Biochemist: The target is a PaaI family thioesterase from Pseudomonadota: MLALPEGYVPFHRSGPFLDLVGPLYERLDGDSLLLGLRVEDRHCNRRGFVHGGLLVTLADLVLGYNLVRRGGNGGGITVNLSTDFAGSARPGDWLEARADVQKASGSVAFANCYICVGERRIVRASGIFHIPAPRS

The starting nanobody, numbered sequentially, is: QVQLVESGGGLVQAEGSLRLSCLVSGDSIDNALLGWYRQAPGKQREFVARIFDPRYINYADSVRGRFTISKDNSKKTLYLQMGSLQPEDTAVYYCRLRYRRVYWGQGTQVTVSS

Modelled complex:
């Protein structure tokens, strides 16, 4: 079993889909939540590269959970998620997703993320989220 | 295979202290995220504290400063030192282990009388 990269621990959230996709890991960097995942054979297409759908899932998760951390008690509802696939990953690679959440006025938020393998950025994604009326 | 058994609960007067323990059997706890949750009657189960290692410890706002989570990897035991207890802390306290899957203990009752 490969050791986790420094600072990562098992993701504290759980659920049927998270457990299906996972195991997921988290690291806190200030106010930012990073998500990590070790690519396994089951995450890959027939050619041995991580499935694009898995990458989209990781992007959606990192964006959504970072919205919750930045003050959205109910979190955001994904309205749009645009994903650019610039590279690939293989079993054994560590995927790291990092979000850049920008607060917008009203009930809409904009956010971006990158997914990397080491220093290599393999995904750029952007999302638009509806923020349900908070209890504030 | 993994089993979690809580102990240390009981009846205590307000401002008192209790120490909860959770013994994990079936595997090591070195790579697991361990935590305490509680459920008061009529309420949903809520997060209390979690620990992975000395650099990853989190508390709910309602218990910060009063409760201390710790663990002993060699004894496979998770602890919760509860101080300055109030009636609002009355609940069944559950141990949770998160690694690939989530495991829960059976719970231990803590009752704080006024």

Structural biologist: Every structure and binding outcome here is a computed prediction, not a measurement.

Biochemist: The first variant combines F52W, Y56F and Y99H. In CDR2, F52 packs against target V9 and P10, while Y56 touches target V9 and hydrogen-bonds to E26. In CDR3, Y99 contacts target M1. Does the grip weaken or strengthen?

Structural biologist: It is predicted to weaken sharply, with no reliable pose. Tryptophan may crowd its site, and phenylalanine lacks tyrosine's hydrogen-bonding hydroxyl, but the effects can't be separated.

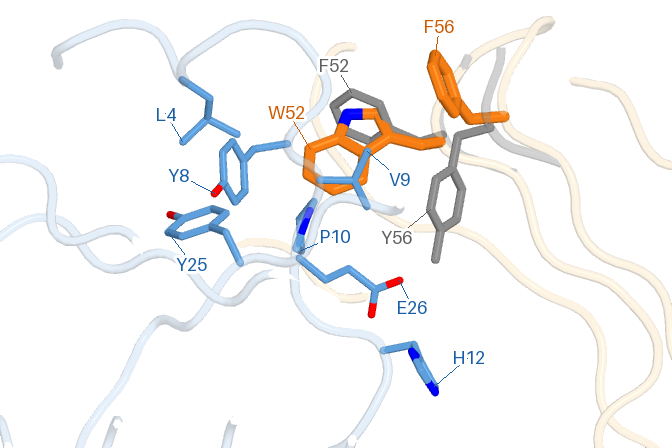
Y56F and F52W overlaid on the parent's pose near target V9, P10 and E26, with old side chains gray, new ones orange and target residues blue. These views use one predicted model apiece and draw its polar contacts as dashes; the text follows the consensus of the predictions, so the two can differ.

Biochemist: Next come R55Y, Y99K and R100G. R55 in CDR2 forms a salt bridge with target E6, Y99 contacts target M1, and R100 in CDR3 rests on target P23. Is binding poorer than the parent's?

Structural biologist: Yes, much poorer in the prediction, and the placement is uncertain. All three contacts are put at risk together, so I can't blame one mutation.

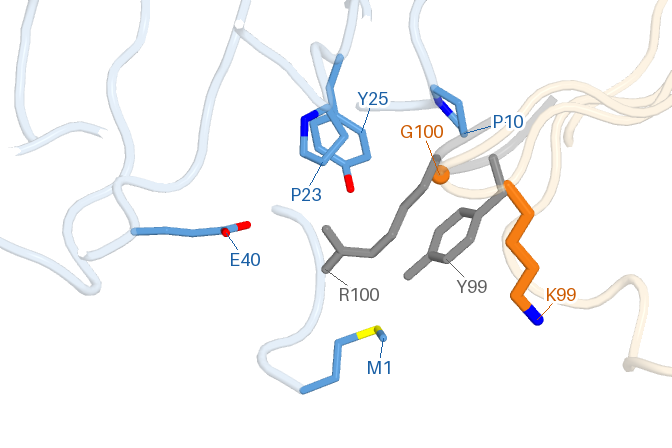
R100G and Y99K overlaid on the parent's pose near target M1, P10 and P23.

Biochemist: Does F52Y with R55K and Y99H outperform the parent? The old residues meet target V9 and P10, E6, and M1, respectively.

Structural biologist: No, they are predicted to perform alike, so the parent stays. Y52 keeps the packing, while K55 and H99 make no lasting contact. Binder R98 loses its hydrogen bond to the target R13 backbone, and binder R100 nears the similarly charged target R42. The E6 and M1 contacts look dispensable.

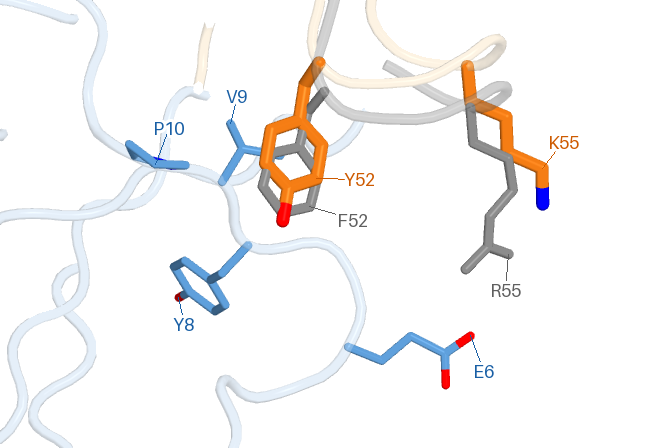
F52Y and R55K beside target E6, V9 and P10.

Biochemist: True or false: with R55S alone, replacing the arginine paired with target E6, the nanobody binds less well.

Structural biologist: False; predicted binding is about the same. Serine makes no stable contact, and binder R100 again approaches target R42. The salt bridge apparently adds little, as is common for pairs exposed to water.

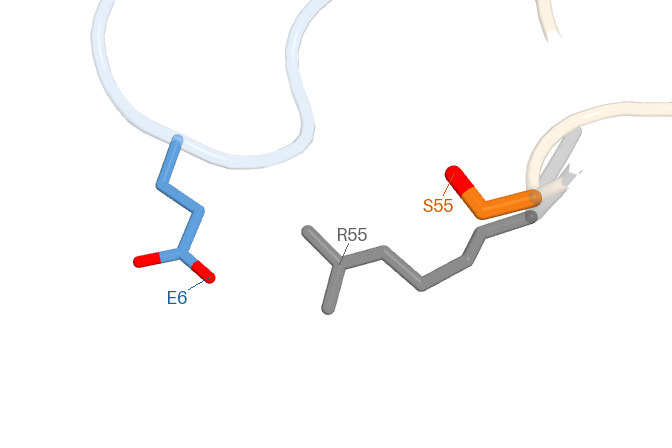
R55S beside target E6.

Biochemist: R50 in CDR2 lies against target H12. Is the interaction likely to be reinforced by R50P?

Structural biologist: No, likely badly undermined, with no dependable pose. Proline can't offer arginine's long packing surface and may distort the nanobody's strand.

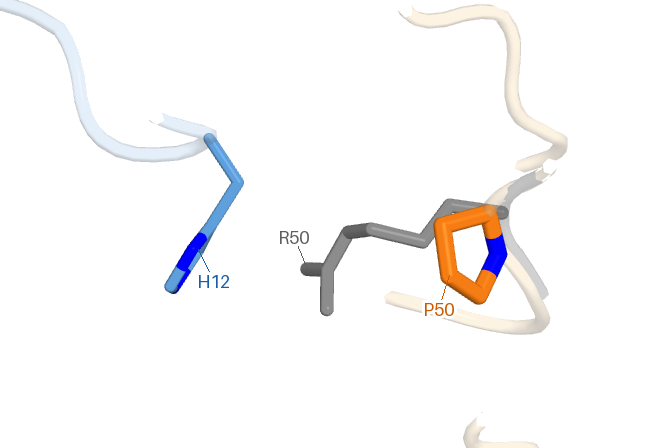
R50P overlaid on the parent's pose near target H12.

Biochemist: Now F52M, R98Q and R100M. F52 covers target V9 and P10, and R100 meets target P23. R98 in CDR3 hydrogen-bonds to the target backbone at F11 and R13 and pairs with D19. Is binding increased, decreased or unchanged?

Structural biologist: Greatly decreased, by prediction, and no clear pose emerges. Losing an aromatic ring and two positive charges at once leaves several plausible causes.

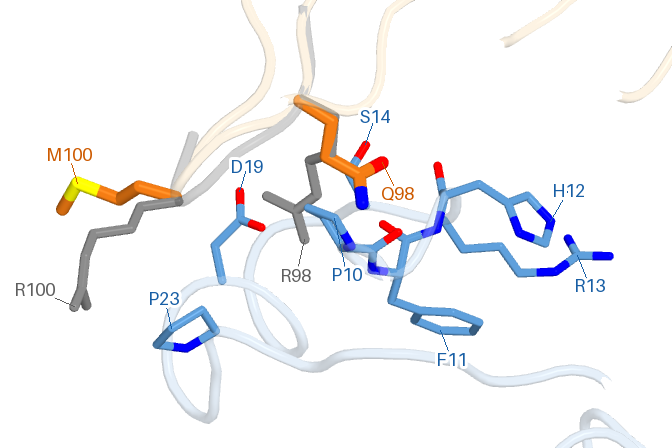
R98Q and R100M overlaid on the parent's pose near target F11, R13, D19 and P23.

Biochemist: Does R55A, at the salt bridge to target E6, weaken or strengthen the grip?

Structural biologist: It weakens the predicted grip severely and leaves the pose unresolved. Serine is tolerated without that bridge, so the contacts don't explain this.

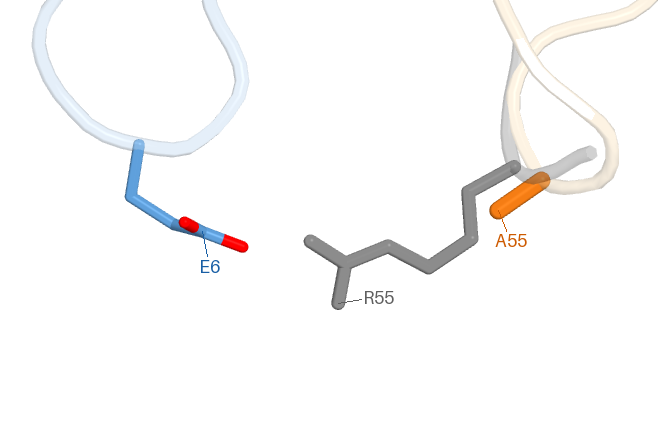
R55A overlaid on the parent's pose near target E6.

Biochemist: Y56 packs against target V9 and hydrogen-bonds to E26. Is it true that Y56F alone binds more poorly than the parent?

Structural biologist: Yes, it is predicted to bind more poorly, with no trustworthy pose. Only the hydroxyl is removed, which suggests that its bond to the target E26 carboxylate matters.

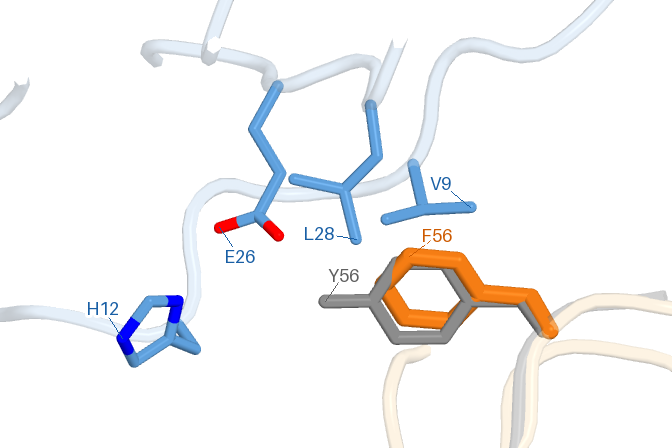
Y56F overlaid on the parent's pose near target V9, E26 and L28.

Biochemist: Take F52Y, R98K and V102Y. F52 sits on target V9 and P10, R98 engages target F11, R13 and D19, and V102 in CDR3 touches target S14. Does this variant outperform the parent?

Structural biologist: No, it is predicted to underperform badly and can't be placed with confidence. F52Y is tolerated in an earlier combination, so suspicion falls on the CDR3 pair. Perhaps tyrosine is too bulky beside target S14.

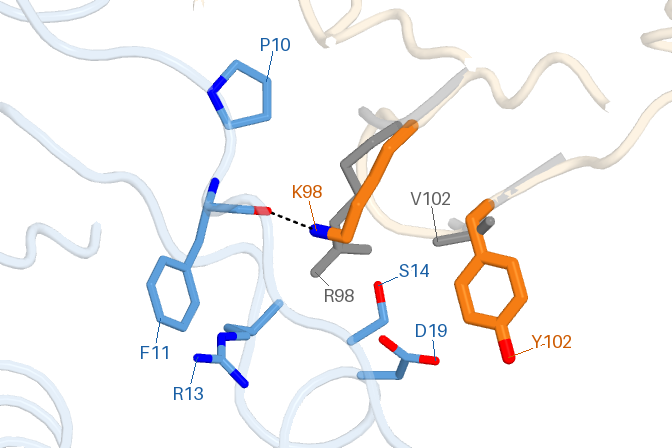
R98K and V102Y near target F11, R13, S14 and D19.

Biochemist: N58 in CDR2 has no consistent contact with the target. True or false: N58Q binds less well than the parent.

Structural biologist: False; it is predicted to bind better and becomes the parent. Q58 grazes target L28. The extra methylene plausibly helps it reach that hydrophobic side chain, though so light a contact is only a partial explanation.

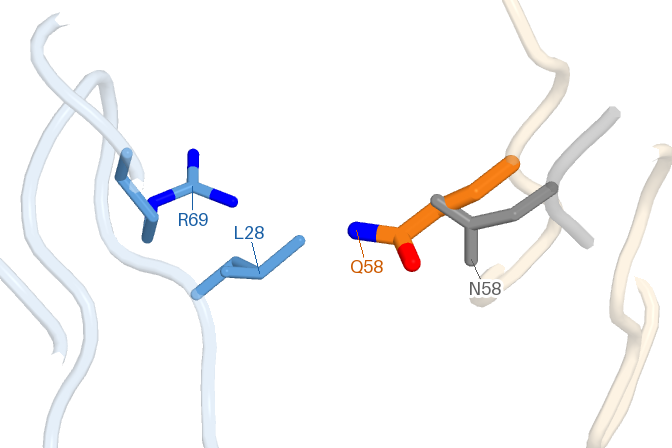
N58Q near target L28 and R69.

Biochemist: Are N31L, P54E and R98K likely to reinforce the interaction? N31 in CDR1 brushes target P10, P54 in CDR2 has no regular partner, and R98 engages target F11, R13 and D19.

Structural biologist: No, they likely undermine it heavily, and the model finds no convincing pose. Lysine may not reproduce arginine's hydrogen-bond network, but none of these mutations is isolated.

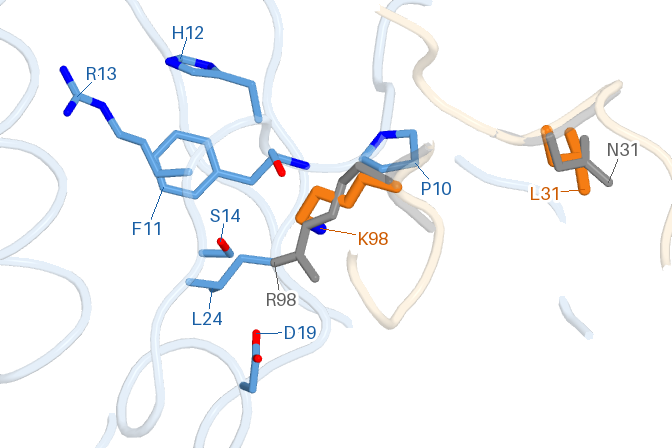
R98K and N31L overlaid on the parent's pose near target P10, F11, R13 and D19.

Biochemist: Classify N31Y with Y56F and R98Q as increasing binding, decreasing it or leaving it unchanged. N31 skims target P10, Y56 meets target V9, L28 and E26, and R98 holds target F11, R13 and D19.

Structural biologist: A large predicted decrease, without a settled pose. Y56F is already unfavorable alone, and removing the charge at binder position 98 may add to the loss.

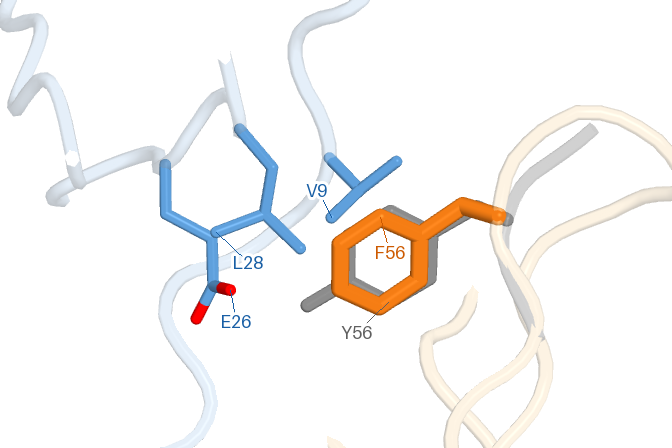
Y56F overlaid on the parent's pose near target V9, E26 and L28.

Biochemist: Do N31L, L33A and R96S weaken or strengthen the grip? N31 lightly touches target P10, and L33 in CDR1 packs against target P10 and H12. R96 in CDR3 hydrogen-bonds to target S14 and the H12 backbone.

Structural biologist: They weaken it greatly in the model, leaving no credible pose. Shortening both L33 and R96 probably strips packing and hydrogen bonds from around target H12, though their shares are unknown.

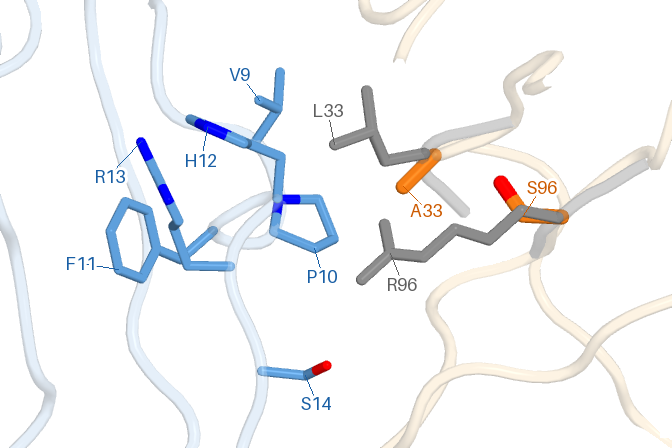
L33A and R96S overlaid on the parent's pose near target P10, H12 and S14.

Biochemist: Consider N31L, R98K and V102A. N31 and V102 only graze target P10 and S14, respectively, while R98 engages target F11, R13 and D19. Is binding poorer than the parent's?

Structural biologist: No, it is predicted to be stronger, and all three carry forward. L31 packs against target M1, a suitably hydrophobic partner. K98 keeps the hydrogen bond to the target F11 backbone and leans on S14, without the R13 bond or D19 bridge. A102 still grazes target S14. N31L and R98K fare badly alongside P54E, so context matters. Perhaps the smaller alanine makes room for lysine.

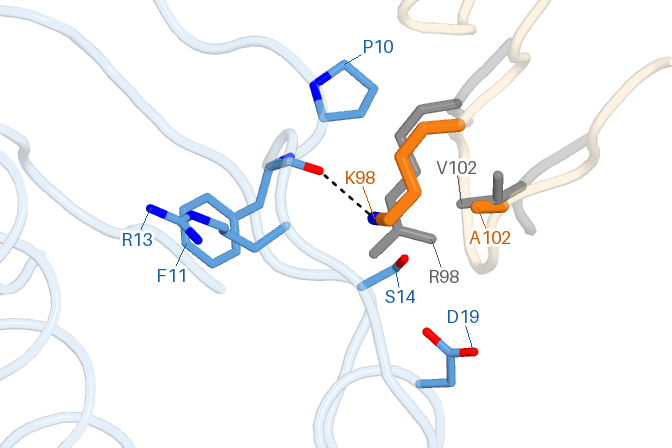
R98K and V102A near target F11, R13, S14 and D19.

Biochemist: Does R55K with K98I and R101N outperform this parent? R55 pairs with target E6, K98 contacts target F11 and S14, and R101 in CDR3 brushes target D19.

Structural biologist: No, it falls far short in the prediction. K55 and N101 have no stable partners. I98 packs against target P10 and H12, but its side chain can't donate a hydrogen bond, and binder R96 loses its bond to the target H12 backbone. Added hydrophobic packing seems a poor substitute for those polar links.

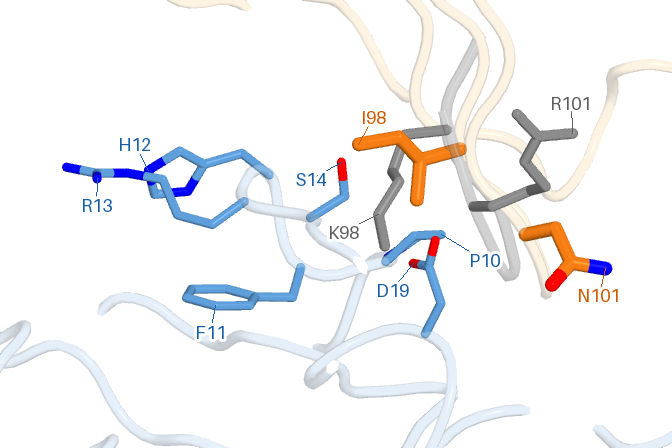
K98I and R101N near target P10, F11, H12 and D19.

Biochemist: In this parent, Y56 touches target V9 and hydrogen-bonds to E26. True or false: Y56F binds less well here.

Structural biologist: True, as modelled, so the parent stays. F56 keeps the target V9 packing but loses the E26 bond. Binder R100 gains hydrogen bonds to the target backbone at D19 and L20 and packs against G22, apparently without making up for the hydroxyl.

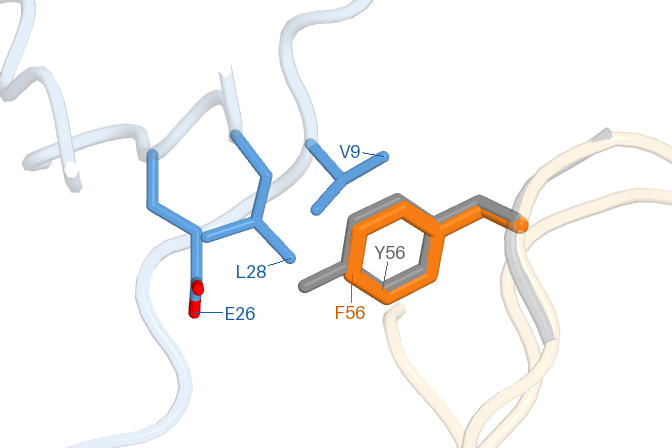
Y56F beside target V9, E26 and L28.

Biochemist: Are P54E, R55K and Y99G likely to reinforce the interaction? P54 has no regular partner, R55 pairs with target E6, and Y99 now only skims target P10 and Y25.

Structural biologist: Yes, likely reinforced, and this becomes the parent. E54 and K55 make no persistent contact, and G99 just brushes target P10. Elsewhere, binder Q58 now packs against target L28, and binder K98 against target F11. The loops may settle more snugly without the proline and bulky tyrosine, but no single mutation earns the credit.

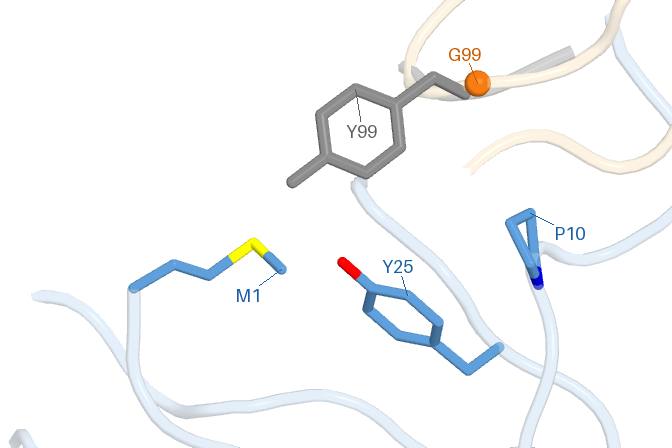
Y99G near target M1, P10 and Y25.

Biochemist: Which design comes out best overall?

Structural biologist: That last variant, carrying N31L, P54E, R55K, N58Q, R98K, Y99G and V102A. It is predicted to bind far better than the start, with moderate confidence in the interface. Its sequence is: QVQLVESGGGLVQAEGSLRLSCLVSGDSIDLALLGWYRQAPGKQREFVARIFDEKYIQYADSVRGRFTISKDNSKKTLYLQMGSLQPEDTAVYYCRLKGRRAYWGQGTQVTVSS

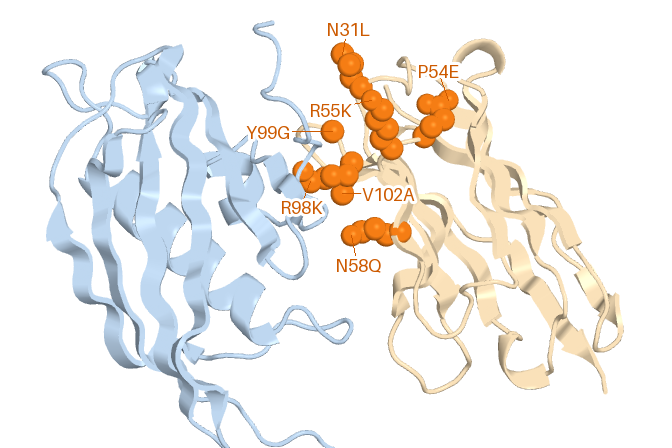
The final complex, with the target pale blue, the binder pale orange and side chains differing from the start as orange spheres.

Biochemist: So what does this target want from a binder?

Structural biologist: The predictions favor packing and hydrogen bonding along the target loop from V9 to S14. Hydrophobic L33 and an aromatic residue at binder position 52 cover target V9, P10 and H12 between them, and binder R50 also lies against H12. Long, positive donors suit binder positions 96 and 98: R96 bonds to target S14 and the H12 backbone, and K98 to the F11 backbone.

On the target's strand, the models favor binder Y56, with its hydroxyl on E26, and binder Q58 reaching L28. Binder R100 bonds to the target backbone at D19 and G22, despite sitting near positive R42. The salt bridges to target E6 and D19 appear optional, as does a large side chain at binder position 99.

The predictions argue against R50P, R55A and Y56F, each unfavorable alone. On evidence from combinations only, they also discourage an uncharged residue at 98, a bulky one at 102, and shortening L33 and R96 together.